Biochemist: The target is a response regulator from Hyphomicrobiales.

Target sequence: MTQSVPLLVVEDEALLLLDVQDGLEGAGYAVLGAASGREALALMDIHLDSIRALVTDIDIGSDSITGWDLAQRAREAKPHLPVIYMTGASADQWTSRGVPHSVLLHKPFASAQLITAVSQLLNSSTDIAAGPGTE

Starting minibinder: DIFRYAFRRGAVSEEEARRYSREARRRAERDGLSDGEFIFERLLEASRSARERRLVRRAYSRYYEYERRGDSRGALRILRKAHVALVRLLR

Computed backbone of the complex, before any changes:
């Protein structure tokens, strides 16, 4: 059997990236980690056709590339790619800038919250017609 | 080799990976630490906030849990991530 298709996780804080990757890998997901927007773009250029979901911080350090930009680029190539945003700041812009049917997690969050969000998006991607109003 | 994993991911050059491996081995032997303990101790030293230290201690605890259970695949997996994090912090 081929190796499972990875999640791409983008987080500029190296130790938080370690924690997120370990949590997702412990739940059975293959994970590619990027610690900058530039690294994320490089990984996307190579692997985008083989990524199951994008999990990205919105603000990615001093890079001009944001999680908004990454999600938009990923969805241009894979219109239904599951996207989870992570933010430590106000979520004011998510309703207008977030790609459709994405999820927002406000830092700090428990690993279980992230794992649940990933599982739900991957298992119910065909339920996009249910709309953003479902809770 | 956990240092080679970081090289294959493009996180470090091959020469950096080899240097870290030699340095880790020498310091582990000097201090009586396993390779894993050496990496996590260096992560604690590189940490700049209580939040960062908490994240390192959590990963360190999971490493020991894997080791205690004999789960060598889990232990190697978290060591690889810890090494990549250390390289990123030291840049």
């Amino acid at each position: 059997m081929t190796q499972s298709v990875p999640l791409l996780v983008v987080e500029d804080e190296a130790l938080l990236l370690l924690d997120v990757q370990d949590g997702l890998e412990g739940a059975g997901y293959a994970v590619l980690g990027a610690a900058s927007g530039r690294e994320a773009l490089a990984l996307m250029d190579i692997h985008l056709d083989s990524i199951r979901a994008l999990v990205t911080d919105i603000d990615i350090g001093s890079d001009s590339i944001t999680g908004w930009d990454l999600a938009q680029r990923a969805r241009e190539a894979k219109p239904h790619l599951p996207v989870i945003y992570m933010t430590g700041a106000s979520a004011d812009q998510w309703t207008s800038r977030g790609v459709p049917h994405s999820v927002l997690l406000h830092k700090p969050f428990a690993s279980a919250q992230l794992i649940t969000a990933v599982s739900q998006l991957l298992n119910s991607s065909t339920d996009i017609a249910a709309g953003p109003g479902t809770e | 080799d956990i240092f080679r994993y970081a090289f294959r991911r493009g996180a470090v050059s091959e020469e950096e990976a080899r240097r870290y491996s030699r340095e880790a081995r020498r310091r582990a032997e000097r201090d009586g630490l396993s390779d894993g303990e050496f990496i996590f101790e260096r992560l604690l030293e590189a940490s700049r906030s209580a939040r960062e230290r908490r994240l390192v201690r959590r990963a360190y605890s999971r490493y020991y849990e894997y080791e205690r259970r004999g789960d060598s695949r889990g232990a190697l997996r978290i060591l690889r991530k810890a090494h990549v994090a250390l390289v990123r912090l030291l840049r």

Structural biologist: Every structure and outcome here is computed, not measured.

Biochemist: With that binder as the template, what comes of E to A at position 52 and R to Y at position 58?

Structural biologist: The design scores far below the template. In binder helix 4, E52 rests against target L15 and R58 forms a salt bridge with target D19. The mutant has no reliable pose. Losing the charge pair may matter, but the two effects can't be separated.

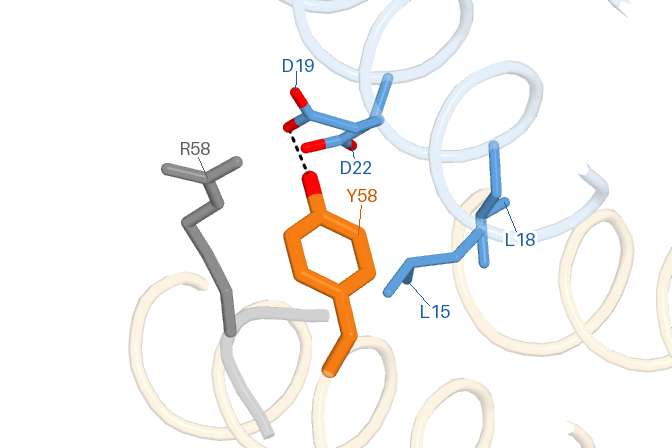
R to Y at position 58 near target L15, L18, D19 and D22, with the old side chain gray, the new one orange and target residues blue. Here and below, any dashes link polar atoms that lie close in one sampled model; the description keeps to bonds found in a majority of the models.

Biochemist: What about R to E at position 9 with E to D at position 52?

Structural biologist: It scores about level, so the template stays. Binder R9, in helix 1, only grazes target G33, and E9 makes no lasting contact. The shorter D52 still meets target L15, while binder L89 loses target A14.

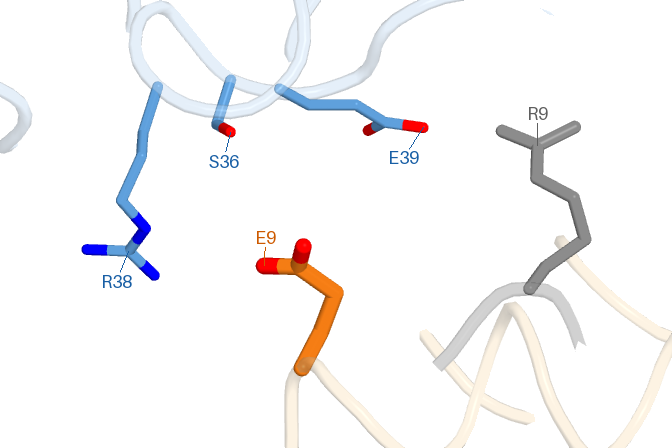
R to E at position 9 near target S36, R38 and E39, with the old binder laid onto the new pose.

Biochemist: And R to L at position 58 with A to R at position 59?

Structural biologist: That scores far below the template, with no dependable placement. Leucine cannot keep the salt bridge to target D19, and arginine may be too bulky where binder A59 just brushes target L18.

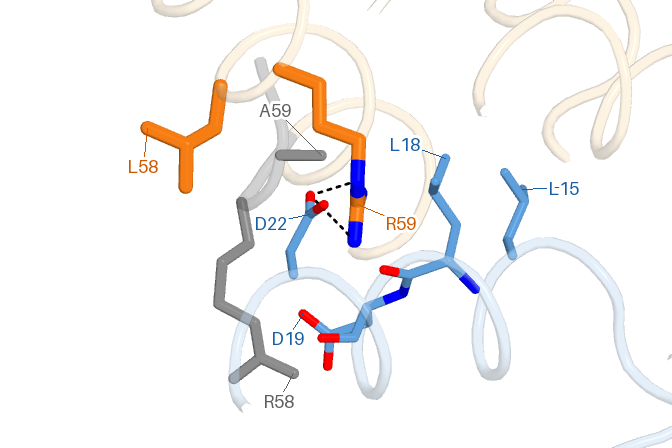
R to L at position 58 and A to R at position 59, with target L15, L18, D19 and D22.

Biochemist: How about L to Q at position 43 and E to F at position 52?

Structural biologist: The pair scores far below the template. Both original residues touch target L15, though L43, in helix 3, does so only lightly. The mutations may disturb the fit around that leucine, but the new pose is too uncertain to tell.

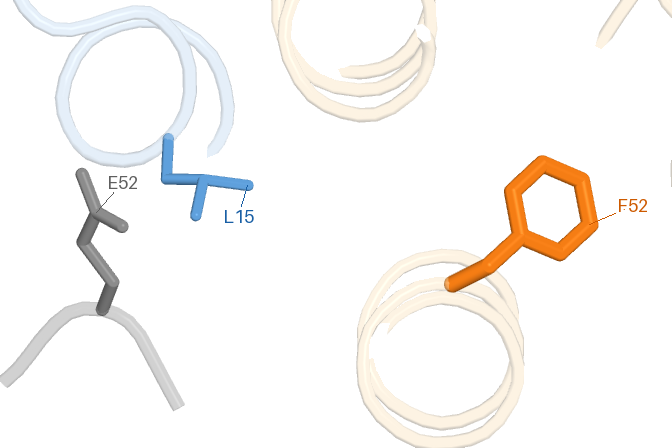
E to F at position 52 beside target L15, with the variant laid onto the template's pose.

Biochemist: What does R to V at position 77 do?

Structural biologist: It scores below the template. Binder R77, in helix 5, lies against target E25 and pairs with its charge. Short, neutral valine hardly reaches it, which probably explains the drop.

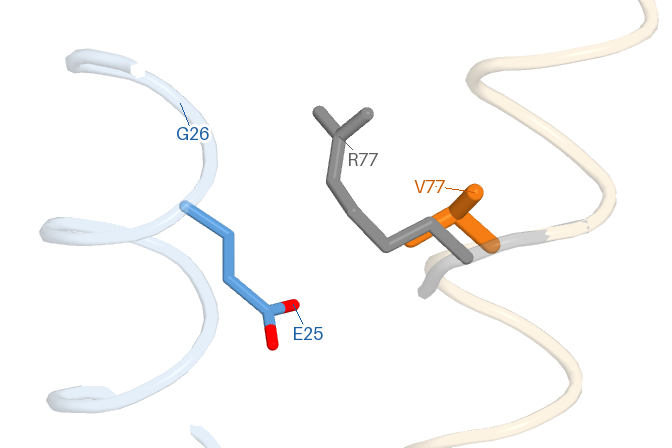
R to V at position 77, with target E25 and G26.

Biochemist: And I to L at position 39?

Structural biologist: This design scores above the template and replaces it. Neither side chain at this helix 3 position keeps contact with the target, but binder Y66 gains a hydrogen bond to target D22. An indirect effect through the binder's own packing is possible.

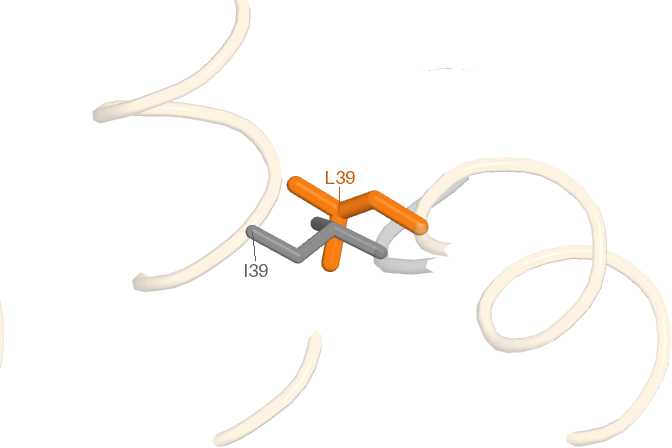
I to L at position 39, with no target residue close enough to draw.

Biochemist: What happens with I to Y at position 78 and K to V at position 81?

Structural biologist: Together they score far below the template, and the pose becomes unreliable. In helix 5, I78 sits against target D22, while K81 touches target Q21 and forms a salt bridge with E25. Crowding by tyrosine or the missing charge could be responsible.

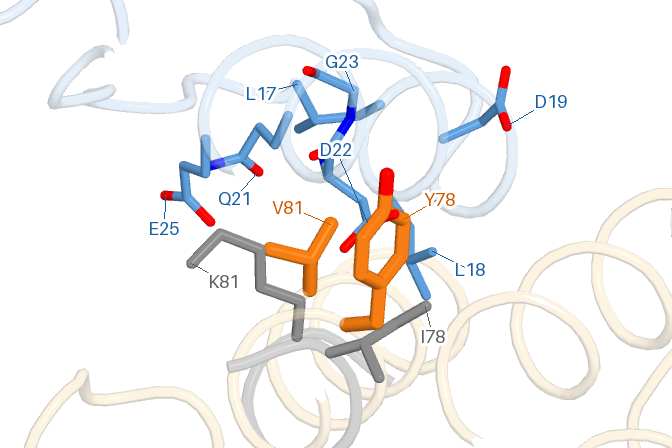
I to Y at position 78 and K to V at position 81, laid onto the template's pose near target Q21, D22 and E25.

Biochemist: And E to D at position 52 with Y to R at position 66?

Structural biologist: That scores above the template, and both mutations carry forward. D52 keeps the contact with target L15. In helix 4, position 66 trades its packing and hydrogen bond with target D22 for light contact with E25 and G26. Binder A59 settles against target L18, and binder R62 loses its salt bridge to target D22. Arginine plausibly suits this acidic patch, though neither mutation is tested alone.

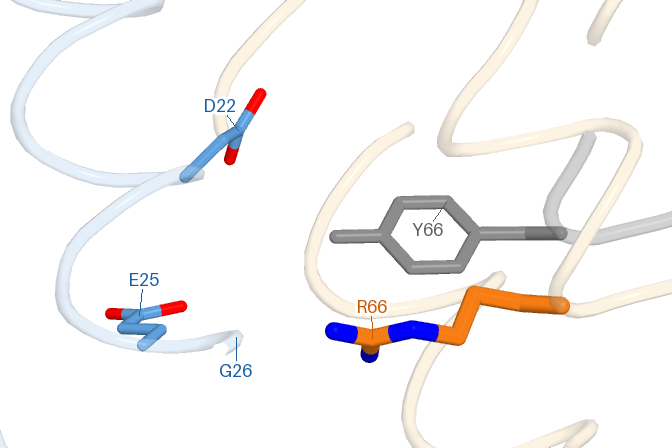
Y to R at position 66, with target D22, E25 and G26.

Biochemist: What about R to K at position 77 plus R to N at position 88?

Structural biologist: The result scores far below the template. Either residue at 77 only skims target E25 here. Binder R88, in helix 5, lies on target A14 and A35 and pairs with E39, whereas asparagine hardly touches the alanines and loses the salt bridge. That looks costly, though it isn't isolated. Binder K81 also gains contact with target D22.

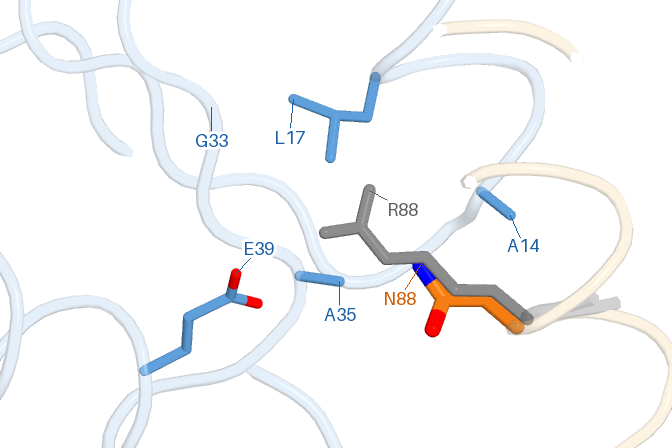
R to N at position 88, with target A14, A35 and E39.

Biochemist: How does L to H at position 55 fare?

Structural biologist: It scores far below the template. Binder L55, in helix 4, nestles against target L15, L16 and D19. Histidine keeps those neighbors and adds a hydrogen bond to D19, so the contacts alone don't explain the fall. I infer that a polar ring suits the two leucines poorly.

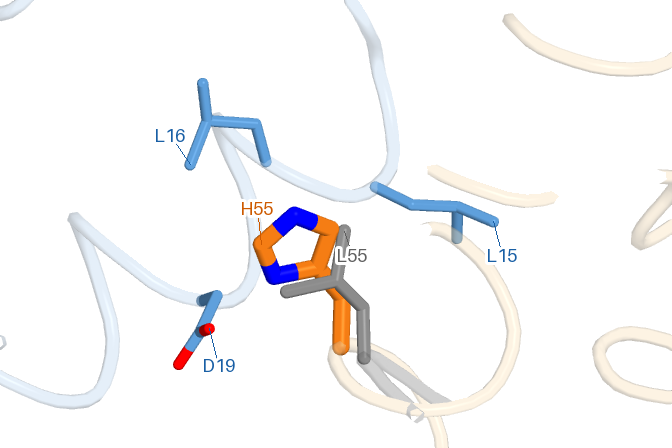
L to H at position 55, with target L15, L16 and D19.

Biochemist: And R to Q at position 62?

Structural biologist: This one scores far below the template. From helix 4, R62 forms a salt bridge with target D19, hydrogen bonds to that residue's backbone and to target S111, and leans on D22. Glutamine merely grazes D22, apparently lacking the reach and charge for that network.

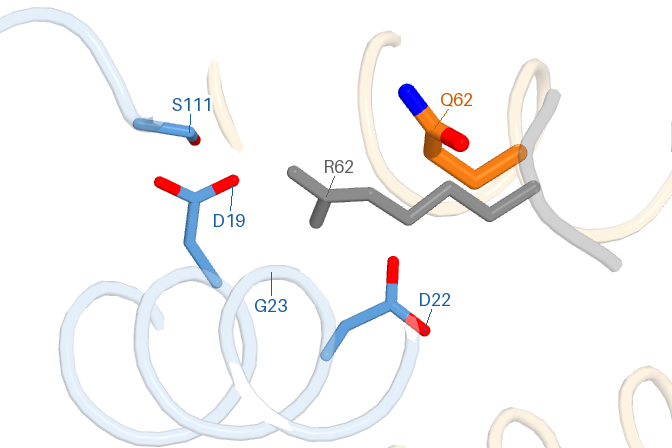
R to Q at position 62, with target D19, D22, G23 and S111.

Biochemist: What about H to R at position 83?

Structural biologist: It scores below the template. Neither residue at this helix 5 position steadily touches the target, so the contacts offer no explanation.

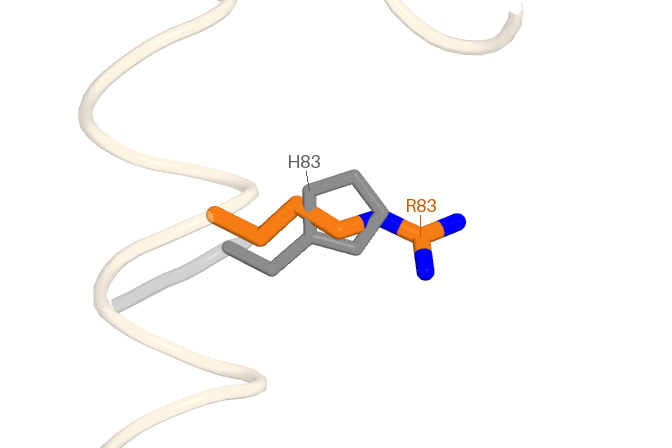
H to R at position 83, with no target residue near enough to show.

Biochemist: And R to N at position 58?

Structural biologist: The design scores far below the template. Asparagine loses the salt bridge to target D19 and finds no steady partner, although binder R62 regains its bridge to target D22. With the tyrosine and leucine designs, this suggests that position 58 needs a long, positive side chain.

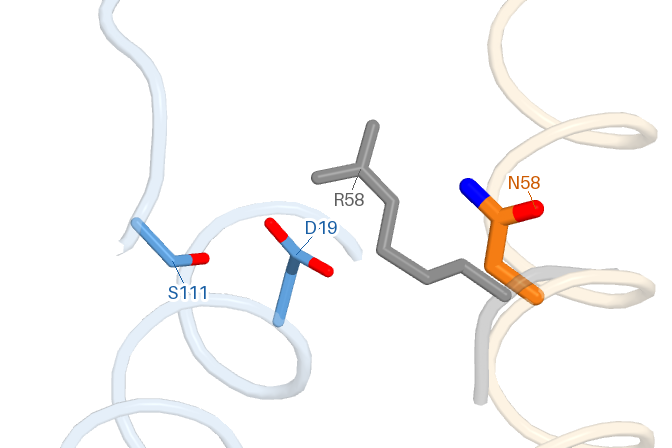
R to N at position 58, with target D19 and S111.

Biochemist: What comes of E to Q at position 45 and K to R at position 81?

Structural biologist: The pair scores above the template and becomes the new one. Position 45, in helix 3, has no steady target contact either way. R81 keeps lysine's contact with target Q21 and its salt bridges to D22 and E25, and also reaches L18. Binder R77 again rests on target E25. Arginine's extra reach may help, but so may removing a negative charge from a binder facing an acidic surface.

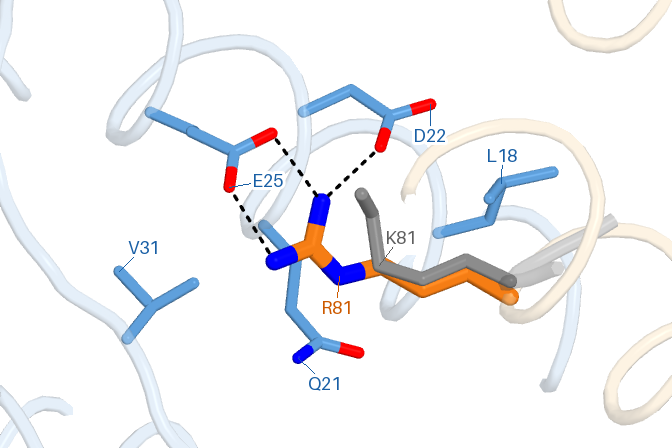
K to R at position 81, with target L18, Q21, D22 and E25.

Biochemist: How about E to A at position 37 with L to H at position 55?

Structural biologist: That scores below the template. Position 37, in helix 3, holds no target contact before or after. H55 keeps leucine's neighbors and hydrogen bonds to target D19, while binder R81 loses target L18. Histidine again seems a poor substitute.

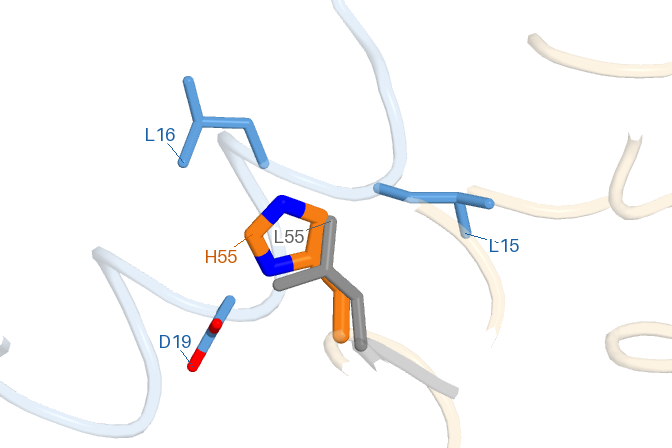
L to H at position 55 beside target L15, L16 and D19.

Biochemist: And V to S at position 12 with L to H at position 55?

Structural biologist: This combination scores far below the template. Position 12 lies in a binder loop, without lasting target contact in either form. H55 makes the same contacts as before, binder R81 loses target L18, and binder D52 comes close to target E13, where like charges may repel.

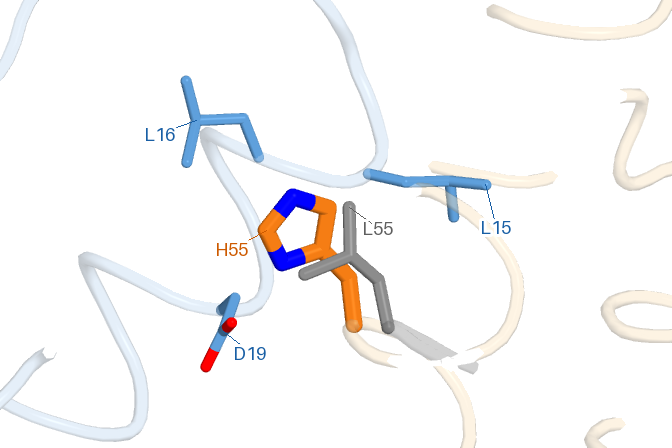
L to H at position 55, shown with target L15, L16 and D19.

Biochemist: What does R to I at position 81 do?

Structural biologist: It scores far below the template, with no trustworthy pose. Arginine touches target L18 and Q21 and pairs with D22 and E25. Isoleucine, like valine earlier, is branched and uncharged, so losing those salt bridges is a likely cause.

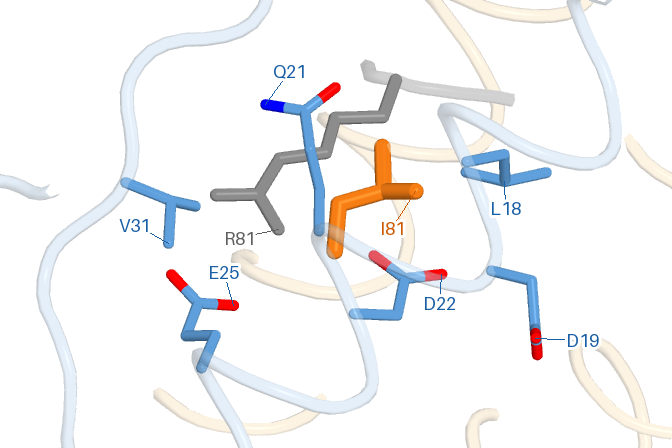
R to I at position 81, laid onto the template's pose near target L18, Q21, D22 and E25.

Biochemist: Which design is best overall?

Structural biologist: The one combining I to L at position 39, E to Q at position 45, E to D at position 52, Y to R at position 66 and K to R at position 81. It scores far above the start, with a confidently predicted interface.

Its sequence: DIFRYAFRRGAVSEEEARRYSREARRRAERDGLSDGEFLFERLLQASRSARDRRLVRRAYSRYYERERRGDSRGALRILRRAHVALVRLLR

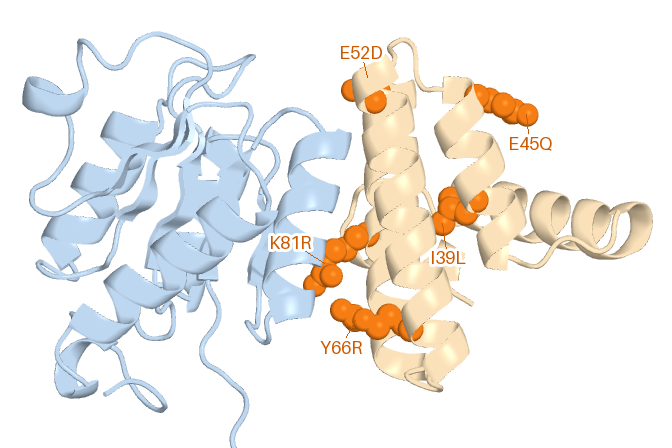
The final complex, with the target pale blue, the binder pale orange and side chains that differ from the start as orange spheres.

Biochemist: So what does this target want from a binder?

Structural biologist: The predictions favor nonpolar packing bordered by long, positive side chains, mostly from helices 4 and 5. Binder L55, V56, A59, A85 and L89 cover target A14, L15, L16 and L18, while binder I78 rests on target D22. Either acidic residue fits at binder position 52, beside target L15.

Around that patch, binder arginines meet target carboxylates: R51 with E13, R58 and R62 with D19, R81 with D22 and E25, R77 with E25, and R88 with E39. In the final model, binder R66 also pairs with target E25, and binder R9 with target E39, though R9 appears replaceable.

Single mutations argue most strongly for keeping leucine at 55 and long, positive side chains at 58, 62 and 81. The predictions disfavor swapping those arginines for shorter, neutral residues, or trading that leucine for histidine, even with an added hydrogen bond. Extra positive charge without an acidic partner, as at 83, brings no predicted gain.